Designing a nanobody against a Staphylococcus phage head closure protein

The site on this phage head closure protein mixes greasy side chains, charged groups and exposed backbone across its strands and loops. A binder must cover the nonpolar parts while giving the polar groups partners to replace the water it displaces.

Target sequence: MAYHFNNKIKVIERVSDGPLPNSYKEKVIAEPWADIKTIRGNEYLGSGLTASENPVRFIIRYRDGITPKQRIKWKDLDFNIESVQNDNGKNETLTIFGKAYK

Starting nanobody: QVQLVQSGGGLVQAGGSLRLSCAASVRGYLILAMGWYRQAPGKQRELVADIWMNGKIKYADSGKGRFTISRDNAKNTVYLQMNRLKPEDTAVYYCHALVLGDSVIDAWGQGTQVTVSS

Backbone model:
Amino acid sequence: MAYHFNNKIKVIERVSDGPLPNSYKEKVIAEPWADIKTIRGNEYLGSGLTASENPVRFIIRYRDGITPKQRIKWKDLDFNIESVQNDNGKNETLTIFGKAYK
Amino acid sequence: QVQLVQSGGGLVQAGGSLRLSCAASVRGYLILAMGWYRQAPGKQRELVADIWMNGKIKYADSGKGRFTISRDNAKNTVYLQMNRLKPEDTAVYYCHALVLGDSVIDAWGQGTQVTVSS
Repeated sequence: MAYHFNNKIKVIERVSDGPLPNSYKEKVIAEPWADIKTIRGNEYLGSGLTASENPVRFIIRYRDGITPKQRIKWKDLDFNIESVQNDNGKNETLTIFGKAYK
Repeated sequence: QVQLVQSGGGLVQAGGSLRLSCAASVRGYLILAMGWYRQAPGKQRELVADIWMNGKIKYADSGKGRFTISRDNAKNTVYLQMNRLKPEDTAVYYCHALVLGDSVIDAWGQGTQVTVSS
């Protein structure tokens, strides 16, 4: 499968910002280049998402530290990360399943 | 394939109003955003307004406060209500959609002329 990693995205995590409760800031974990695709057919079976949730998949080169507690910013959209797959377990690419939110 | 069909536009006197519509035919694609650009003679095409699938809306300064973008998700249709029109709003208005399939695609409507007479 040929991928085109031509969309720059931000992976962010909300972290504590000081001693006060509910004081948080966004930390940029990574800014990888991604191939961005819709989710179709059997891809929903592994994602935990339905078609009505308007899910999007982001394919990036393998890296550590990408987890479902993080979020993606791309263009004027923000996505919750629903799952992260190490494609074929080979540490070559990750497929990140995201759901857009306001 | 992705097709955008525009309607509306025409000639109006300054201070008047127009409403533009754009219906998307995007079977098998996800619409990420839809919006409107315009191009006046001798000028570059510029964003007027867009609406993203998460509900975020952006307006260019030139039409802010006078133009309202809205969307009917059931019909994949976006509308631009243009009020208090000025001669400076005279341009060809293009519908734009950012859509997702196996790649990200920019799709454009055919354009409609808006002419605002003084």

Numbering runs sequentially along each chain, rather than by an antibody scheme. Every structure here, and every gain, loss or tie, is computed rather than measured. Each trial edits the best design so far and is compared with it.

Trial 1 is L30F+N54Y+L100F+G101F. Binder L30 rests on target N54, while the binder's own N54 hydrogen bonds to the backbone of target D76 and Y101. In CDR3, L100 packs against target I36, K37, T38 and V56, and G101 pairs backbones with T38. Computed binding is far weaker, and no reliable pose emerges. The added rings may crowd the interface, but none can be singled out.

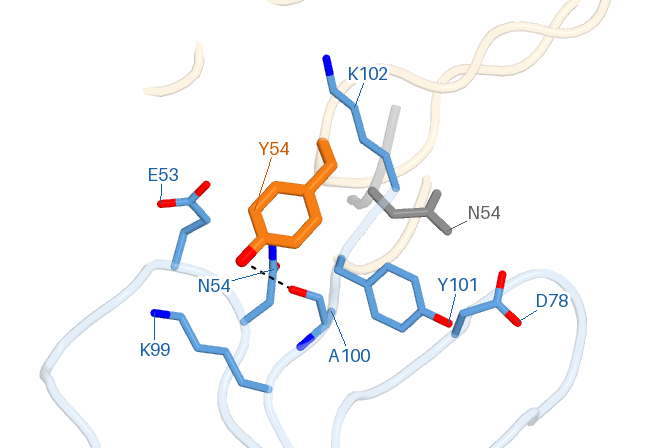
N54Y near target D78, A100 and Y101, with the old side chain gray, the new one orange and target residues blue. The close-ups each come from a single predicted structure, whose polar contacts are dashed; a bond that most other predictions lack is treated as absent in the text.

Trial 2 is L32H+W52Y+K56N+L100Y. L32 lies on target W74 and L77, W52 covers target K75 to L77, K56 forms a salt bridge with target D76, and L100 sits by target V56. Predicted association is strongly disfavored, with the binder's placement uncertain. Losing both nonpolar packing and a charge pair is a plausible cause.

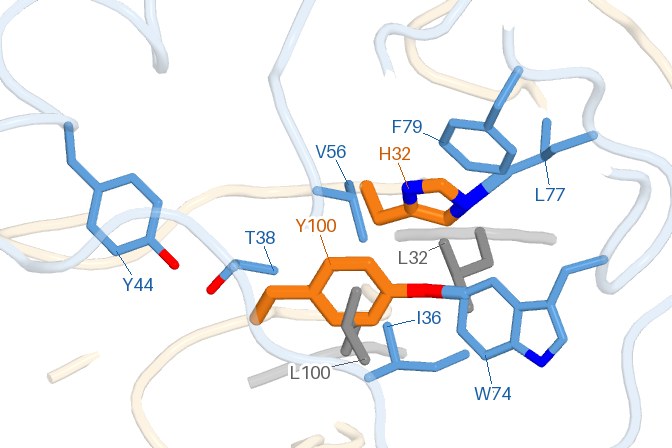
L100Y and L32H beside target I36, V56, W74 and L77.

Trial 3, L98F, replaces a CDR3 leucine that leans on target K75. The edit is predicted to be unfavorable for binding. The ring keeps K75 and also reaches target W74, so the contacts do not explain the loss.

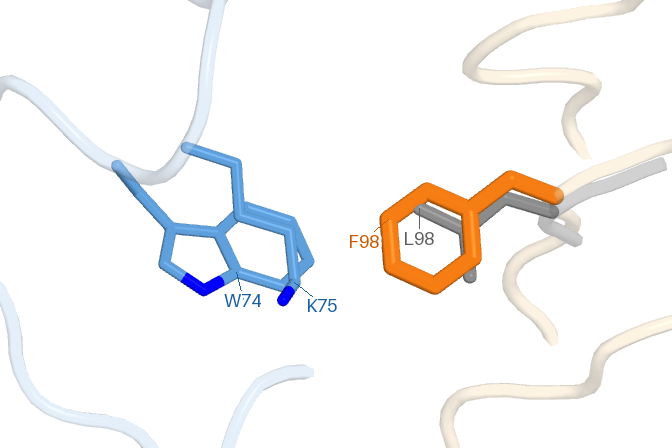
L98F with target W74 and K75.

Trial 4, L98Y, changes the same leucine against target K75. The model suggests lower affinity than before. Tyrosine still meets K75, and binder M53 picks up target N54. Perhaps a rigid ring fits this loop, as it stands, less comfortably than leucine.

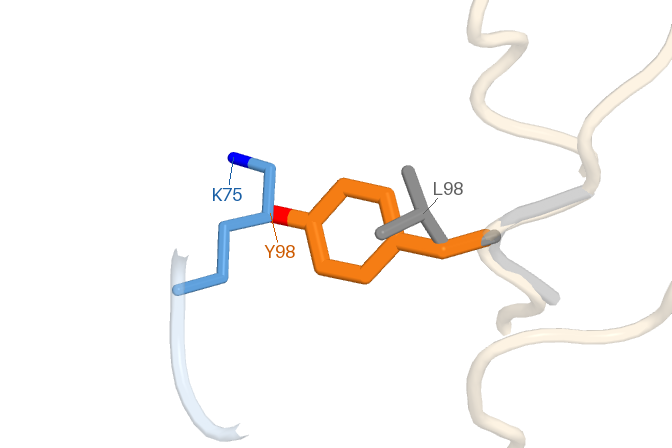
L98Y next to target K75.

Trial 5, G28V, alters a CDR1 glycine that only grazes target R40. The variant is predicted to roughly preserve affinity and is not kept. Valine finds no lasting contact, suggesting a peripheral position.

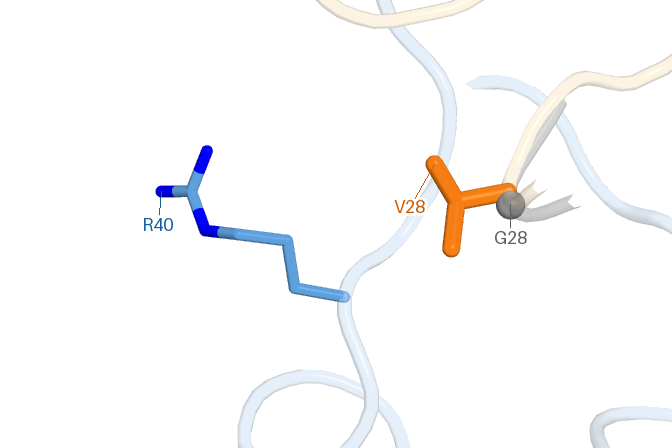
G28V near target R40.

Trial 6, N54Q, lengthens the CDR2 amide that touches target L77 and bonds to the backbone of target D76 and Y101. Its modelled hold is firmer, and it becomes the best design so far. Glutamine bonds to the backbone of target D78 and Y101 and packs on both, as well as on A100. The extra methylene probably lets the amide reach backbone partners while covering more surface.

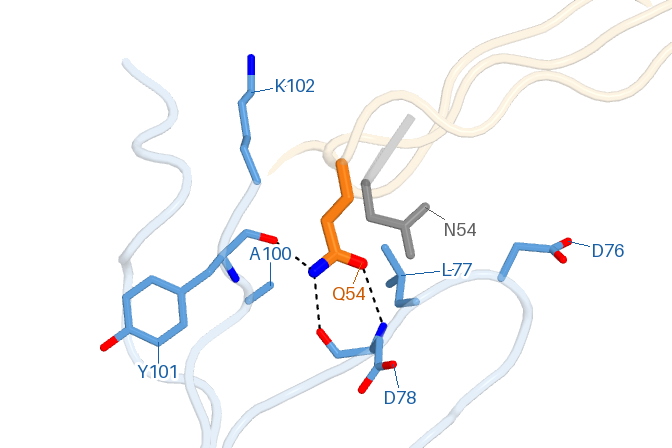
N54Q among target D76, L77, D78, A100 and Y101.

Trial 7 is Y29V+K58G+L98F+L100Y. Y29 has no consistent contact, K58 pairs with target D76, L98 meets target K75, and L100 covers target I36 to T38 and V56. The calculation gives much weaker binding and no dependable pose. The deleted charge and the bulk at binder position 100 are both suspects.

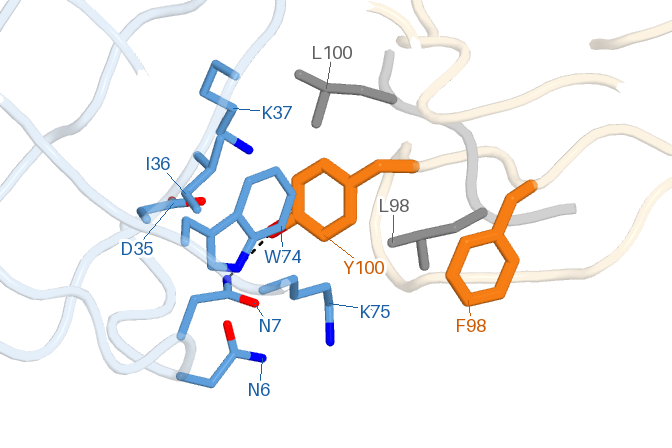
L100Y and L98F near target I36, K37, W74 and K75.

Trial 8 repeats L98F, now with Q54 in the binder, again replacing the leucine on target K75. Association is disfavored in the model. The ring once more spans target W74 and K75, so added contact alone does not seem to be enough.

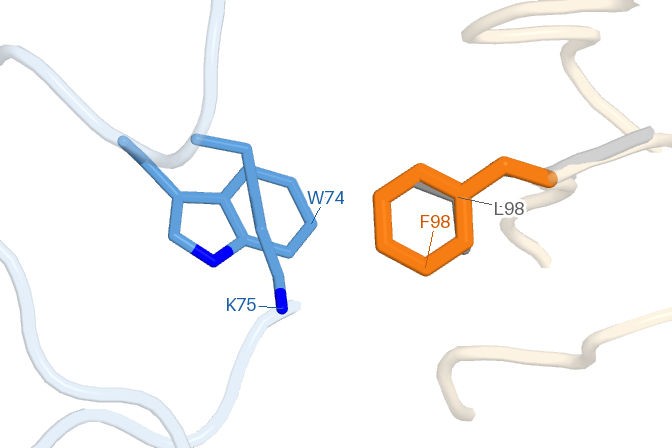
L98F alongside target W74 and K75.

Trial 9, G101V, puts a side chain on the glycine whose backbone bonds to that of target T38. The predicted effect on binding is unfavorable. The hydrogen bond disappears and valine merely brushes T38. Branching so close to the main chain may oppose the loop shape that this pairing needs.

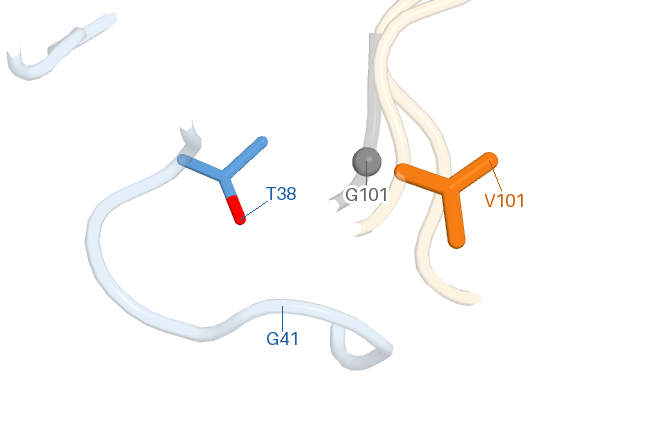
G101V with target T38 and G41.

Trial 10, L30T, swaps the CDR1 leucine on target N54 for a smaller, polar residue. The model leaves affinity lower than before. Threonine makes only a glancing contact with target T38 and is probably too short to replace the leucine's packing.

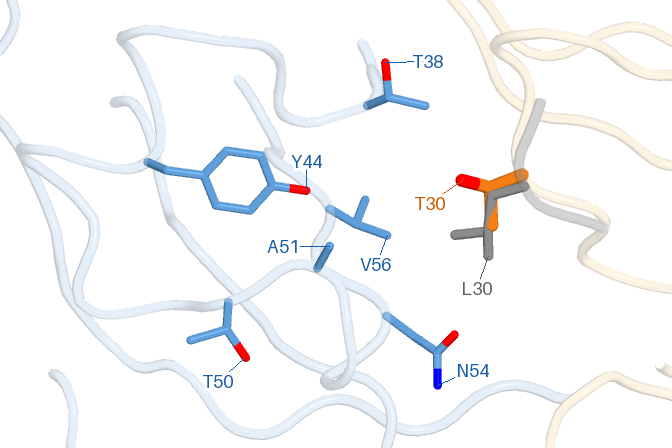
L30T near target T38, N54 and V56.

Trial 11 is Y29R+L32E+M53E+L100F. Y29 lacks a regular partner, L32 and M53 share target L77, L32 also meets W74, and L100 lies by target V56. The variant is predicted to lower affinity sharply, and its pose is unresolved. Carboxylates would be costly to bury on a nonpolar patch flanked by target D76 and D78, though the other edits may contribute.

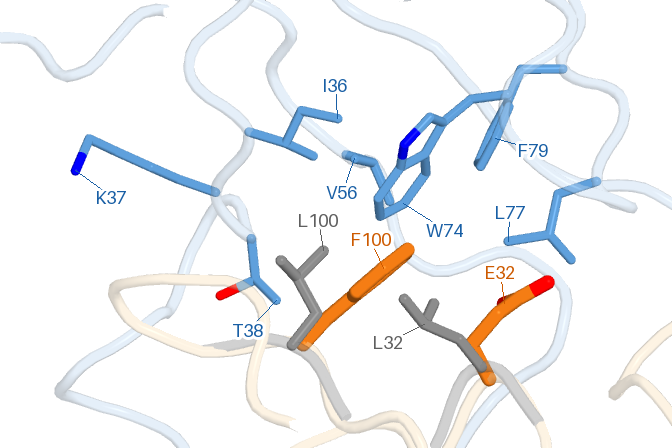
L100F and L32E, laid onto the earlier design's pose, with target V56, W74 and L77.

Trial 12 is G28Y+L98E+L100Q+D102Y. G28 skims target L45, L98 and L100 pack on target K75 and the I36 to T38 strand respectively, and the D102 backbone bonds to target K37. The modelled hold is far looser, without a credible pose. Making both CDR3 leucines polar may remove too much nonpolar contact.

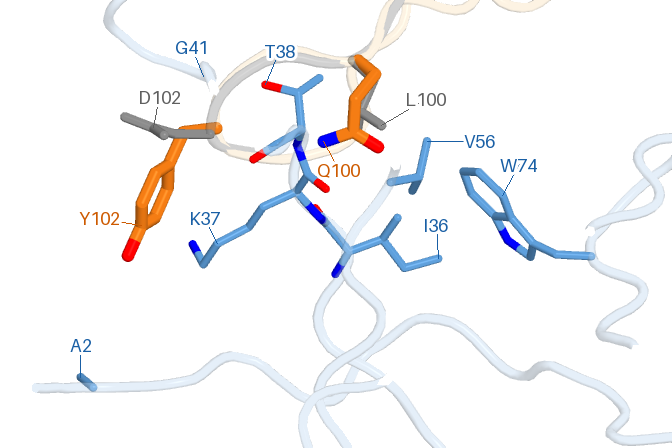
L100Q and D102Y, laid onto the earlier design's pose, with target I36, K37, T38 and V56.

Trial 13, L32N, changes only the leucine on target W74 and L77. Computed binding is far weaker, and the model cannot place the binder with confidence. Asparagine is close to leucine in size, so polarity is the likely problem. This fits the earlier histidine and glutamate variants, and here the position is isolated.

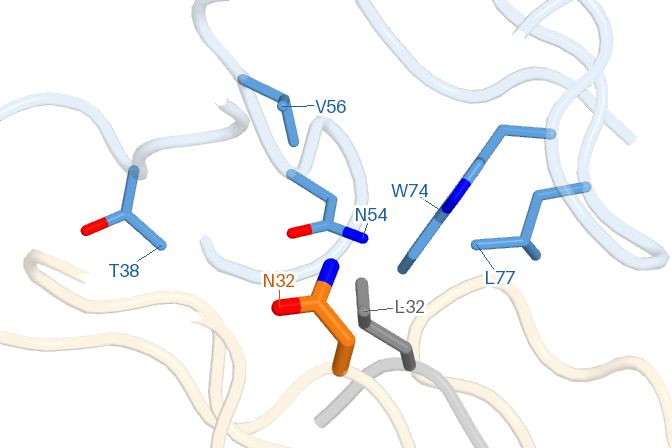
L32N facing target W74 and L77.

Trial 14, D102E, extends the acidic residue whose backbone bonds to target K37. Predicted association is on par with the best design so far, and the edit is not kept. Glutamate retains that bond and adds a salt bridge to K37. Competition from water and the flexibility of both side chains may cancel the benefit.

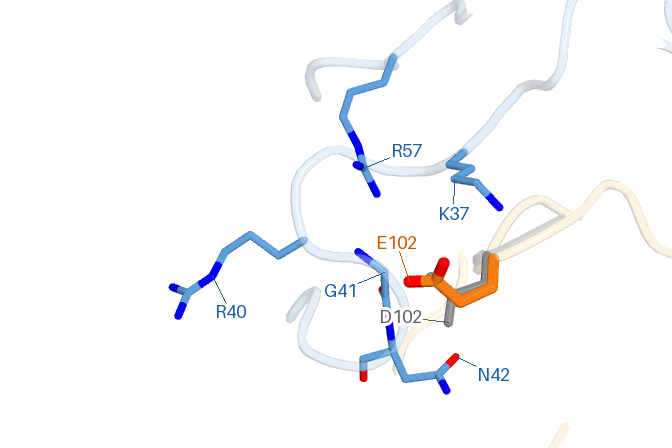
D102E near target K37 and R40.

Trial 15 is L98F+V99L+G101N+V104P, all in CDR3. L98 touches target K75, V99 has no stable partner, G101 pairs with target T38, and V104 rests on target W74. The set is predicted to be favorable for binding, and all four edits carry forward. F98 spans target W74 and K75, L99 still has no stable partner, and P104 packs on target N7 and W74. N101 keeps the backbone pairing and bonds further to T38 through its own backbone. Asparagine tolerates glycine-like conformations and proline stiffens loops, so together they may set a shape that accommodates F98, which was unfavorable alone. No single edit can be credited.

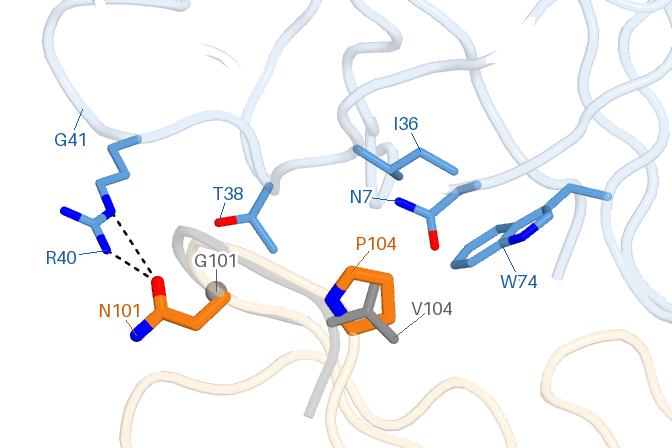
G101N and V104P with target N7, T38 and W74.

Trial 16, L100I, moves the branch point of the leucine on target I36, K37, T38 and V56. The model puts affinity lower than before. Isoleucine trades V56 for target W74, and binder Q54 loses target A100. Since the two residues are isomers, shape seems to matter as well as hydrophobicity.

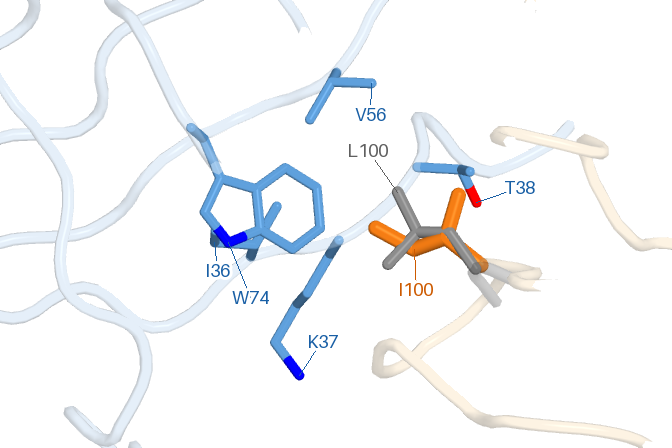
L100I among target I36, K37, T38, V56 and W74.

Trial 17 is L32V+M53Q+Q54G+F98H. L32, M53 and Q54 all touch target L77, Q54 also bonds to the target D78 backbone, and F98 covers target W74 and K75. The variant is predicted to be strongly affinity-lowering, with no trustworthy pose. Smaller or more polar residues probably leave the W74 and L77 patch poorly covered.

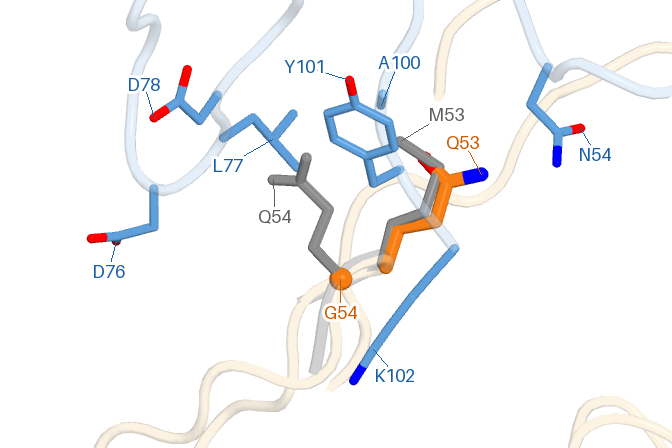
Q54G and M53Q, laid onto the earlier design's pose, with target L77, D78 and A100.

Trial 18 is L30I+W52L+D102S+S103Y. L30 now only brushes target T38, N54 and V56, W52 covers target K75 to L77, D102 bonds to target K37 and pairs with R40, and S103 grazes target I36. The modelled hold is much looser, and the pose shifts. I30 packs on target T38 and A51, and Y103 still only grazes I36. L52 loses K75, S102 loses the R40 salt bridge, binder Q54 stops packing on target D78, and binder K56 switches from target D76 to D78. The new contacts apparently do not repay these scattered losses.

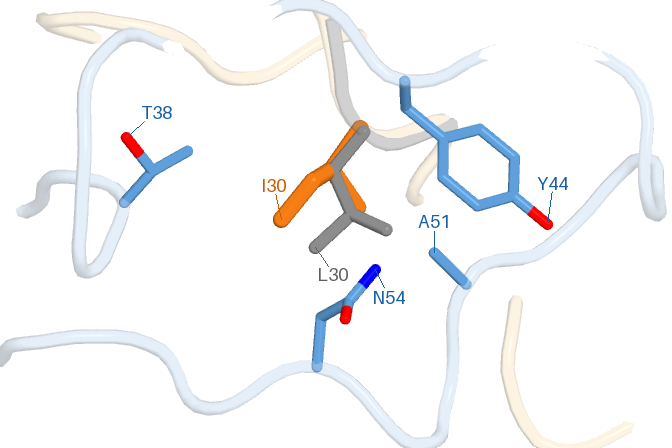
L30I, with the old binder laid onto the new pose, near target T38, A51 and N54.

The best design overall comes from trial 15 and carries N54Q+L98F+V99L+G101N+V104P. It is predicted to bind far better than the start, with moderate confidence in its interface.

Final nanobody: QVQLVQSGGGLVQAGGSLRLSCAASVRGYLILAMGWYRQAPGKQRELVADIWMQGKIKYADSGKGRFTISRDNAKNTVYLQMNRLKPEDTAVYYCHAFLLNDSPIDAWGQGTQVTVSS

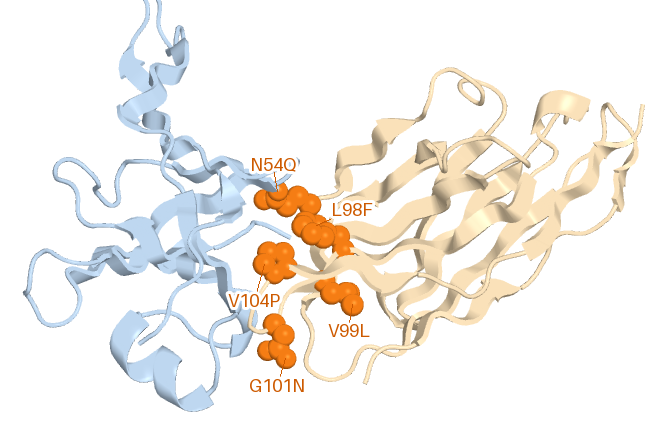
The final complex, with the target pale blue, the binder pale orange and side chains that differ from the start as orange spheres.

The predictions favor nonpolar cover over target W74 and L77, above all from binder L32, with W52 and M53 alongside. They favor leucine at binder position 100, against target I36 to T38 and V56, and glutamine at 54, reaching the target D78 backbone. Binder position 101 suits glycine or, in the revised loop, asparagine, both of which keep the backbone pairing with target T38. F98 is favored only together with L99, N101 and P104. The best model also retains binder K56 and K58 against target D76, and D102 by target K37 and R40, although those charges are never removed singly.

The predictions argue against a polar residue at binder position 32, threonine at 30, isoleucine at 100, valine at 101 and an aromatic ring introduced alone at 98. An added contact or salt bridge is not, by itself, a reason to expect tighter binding.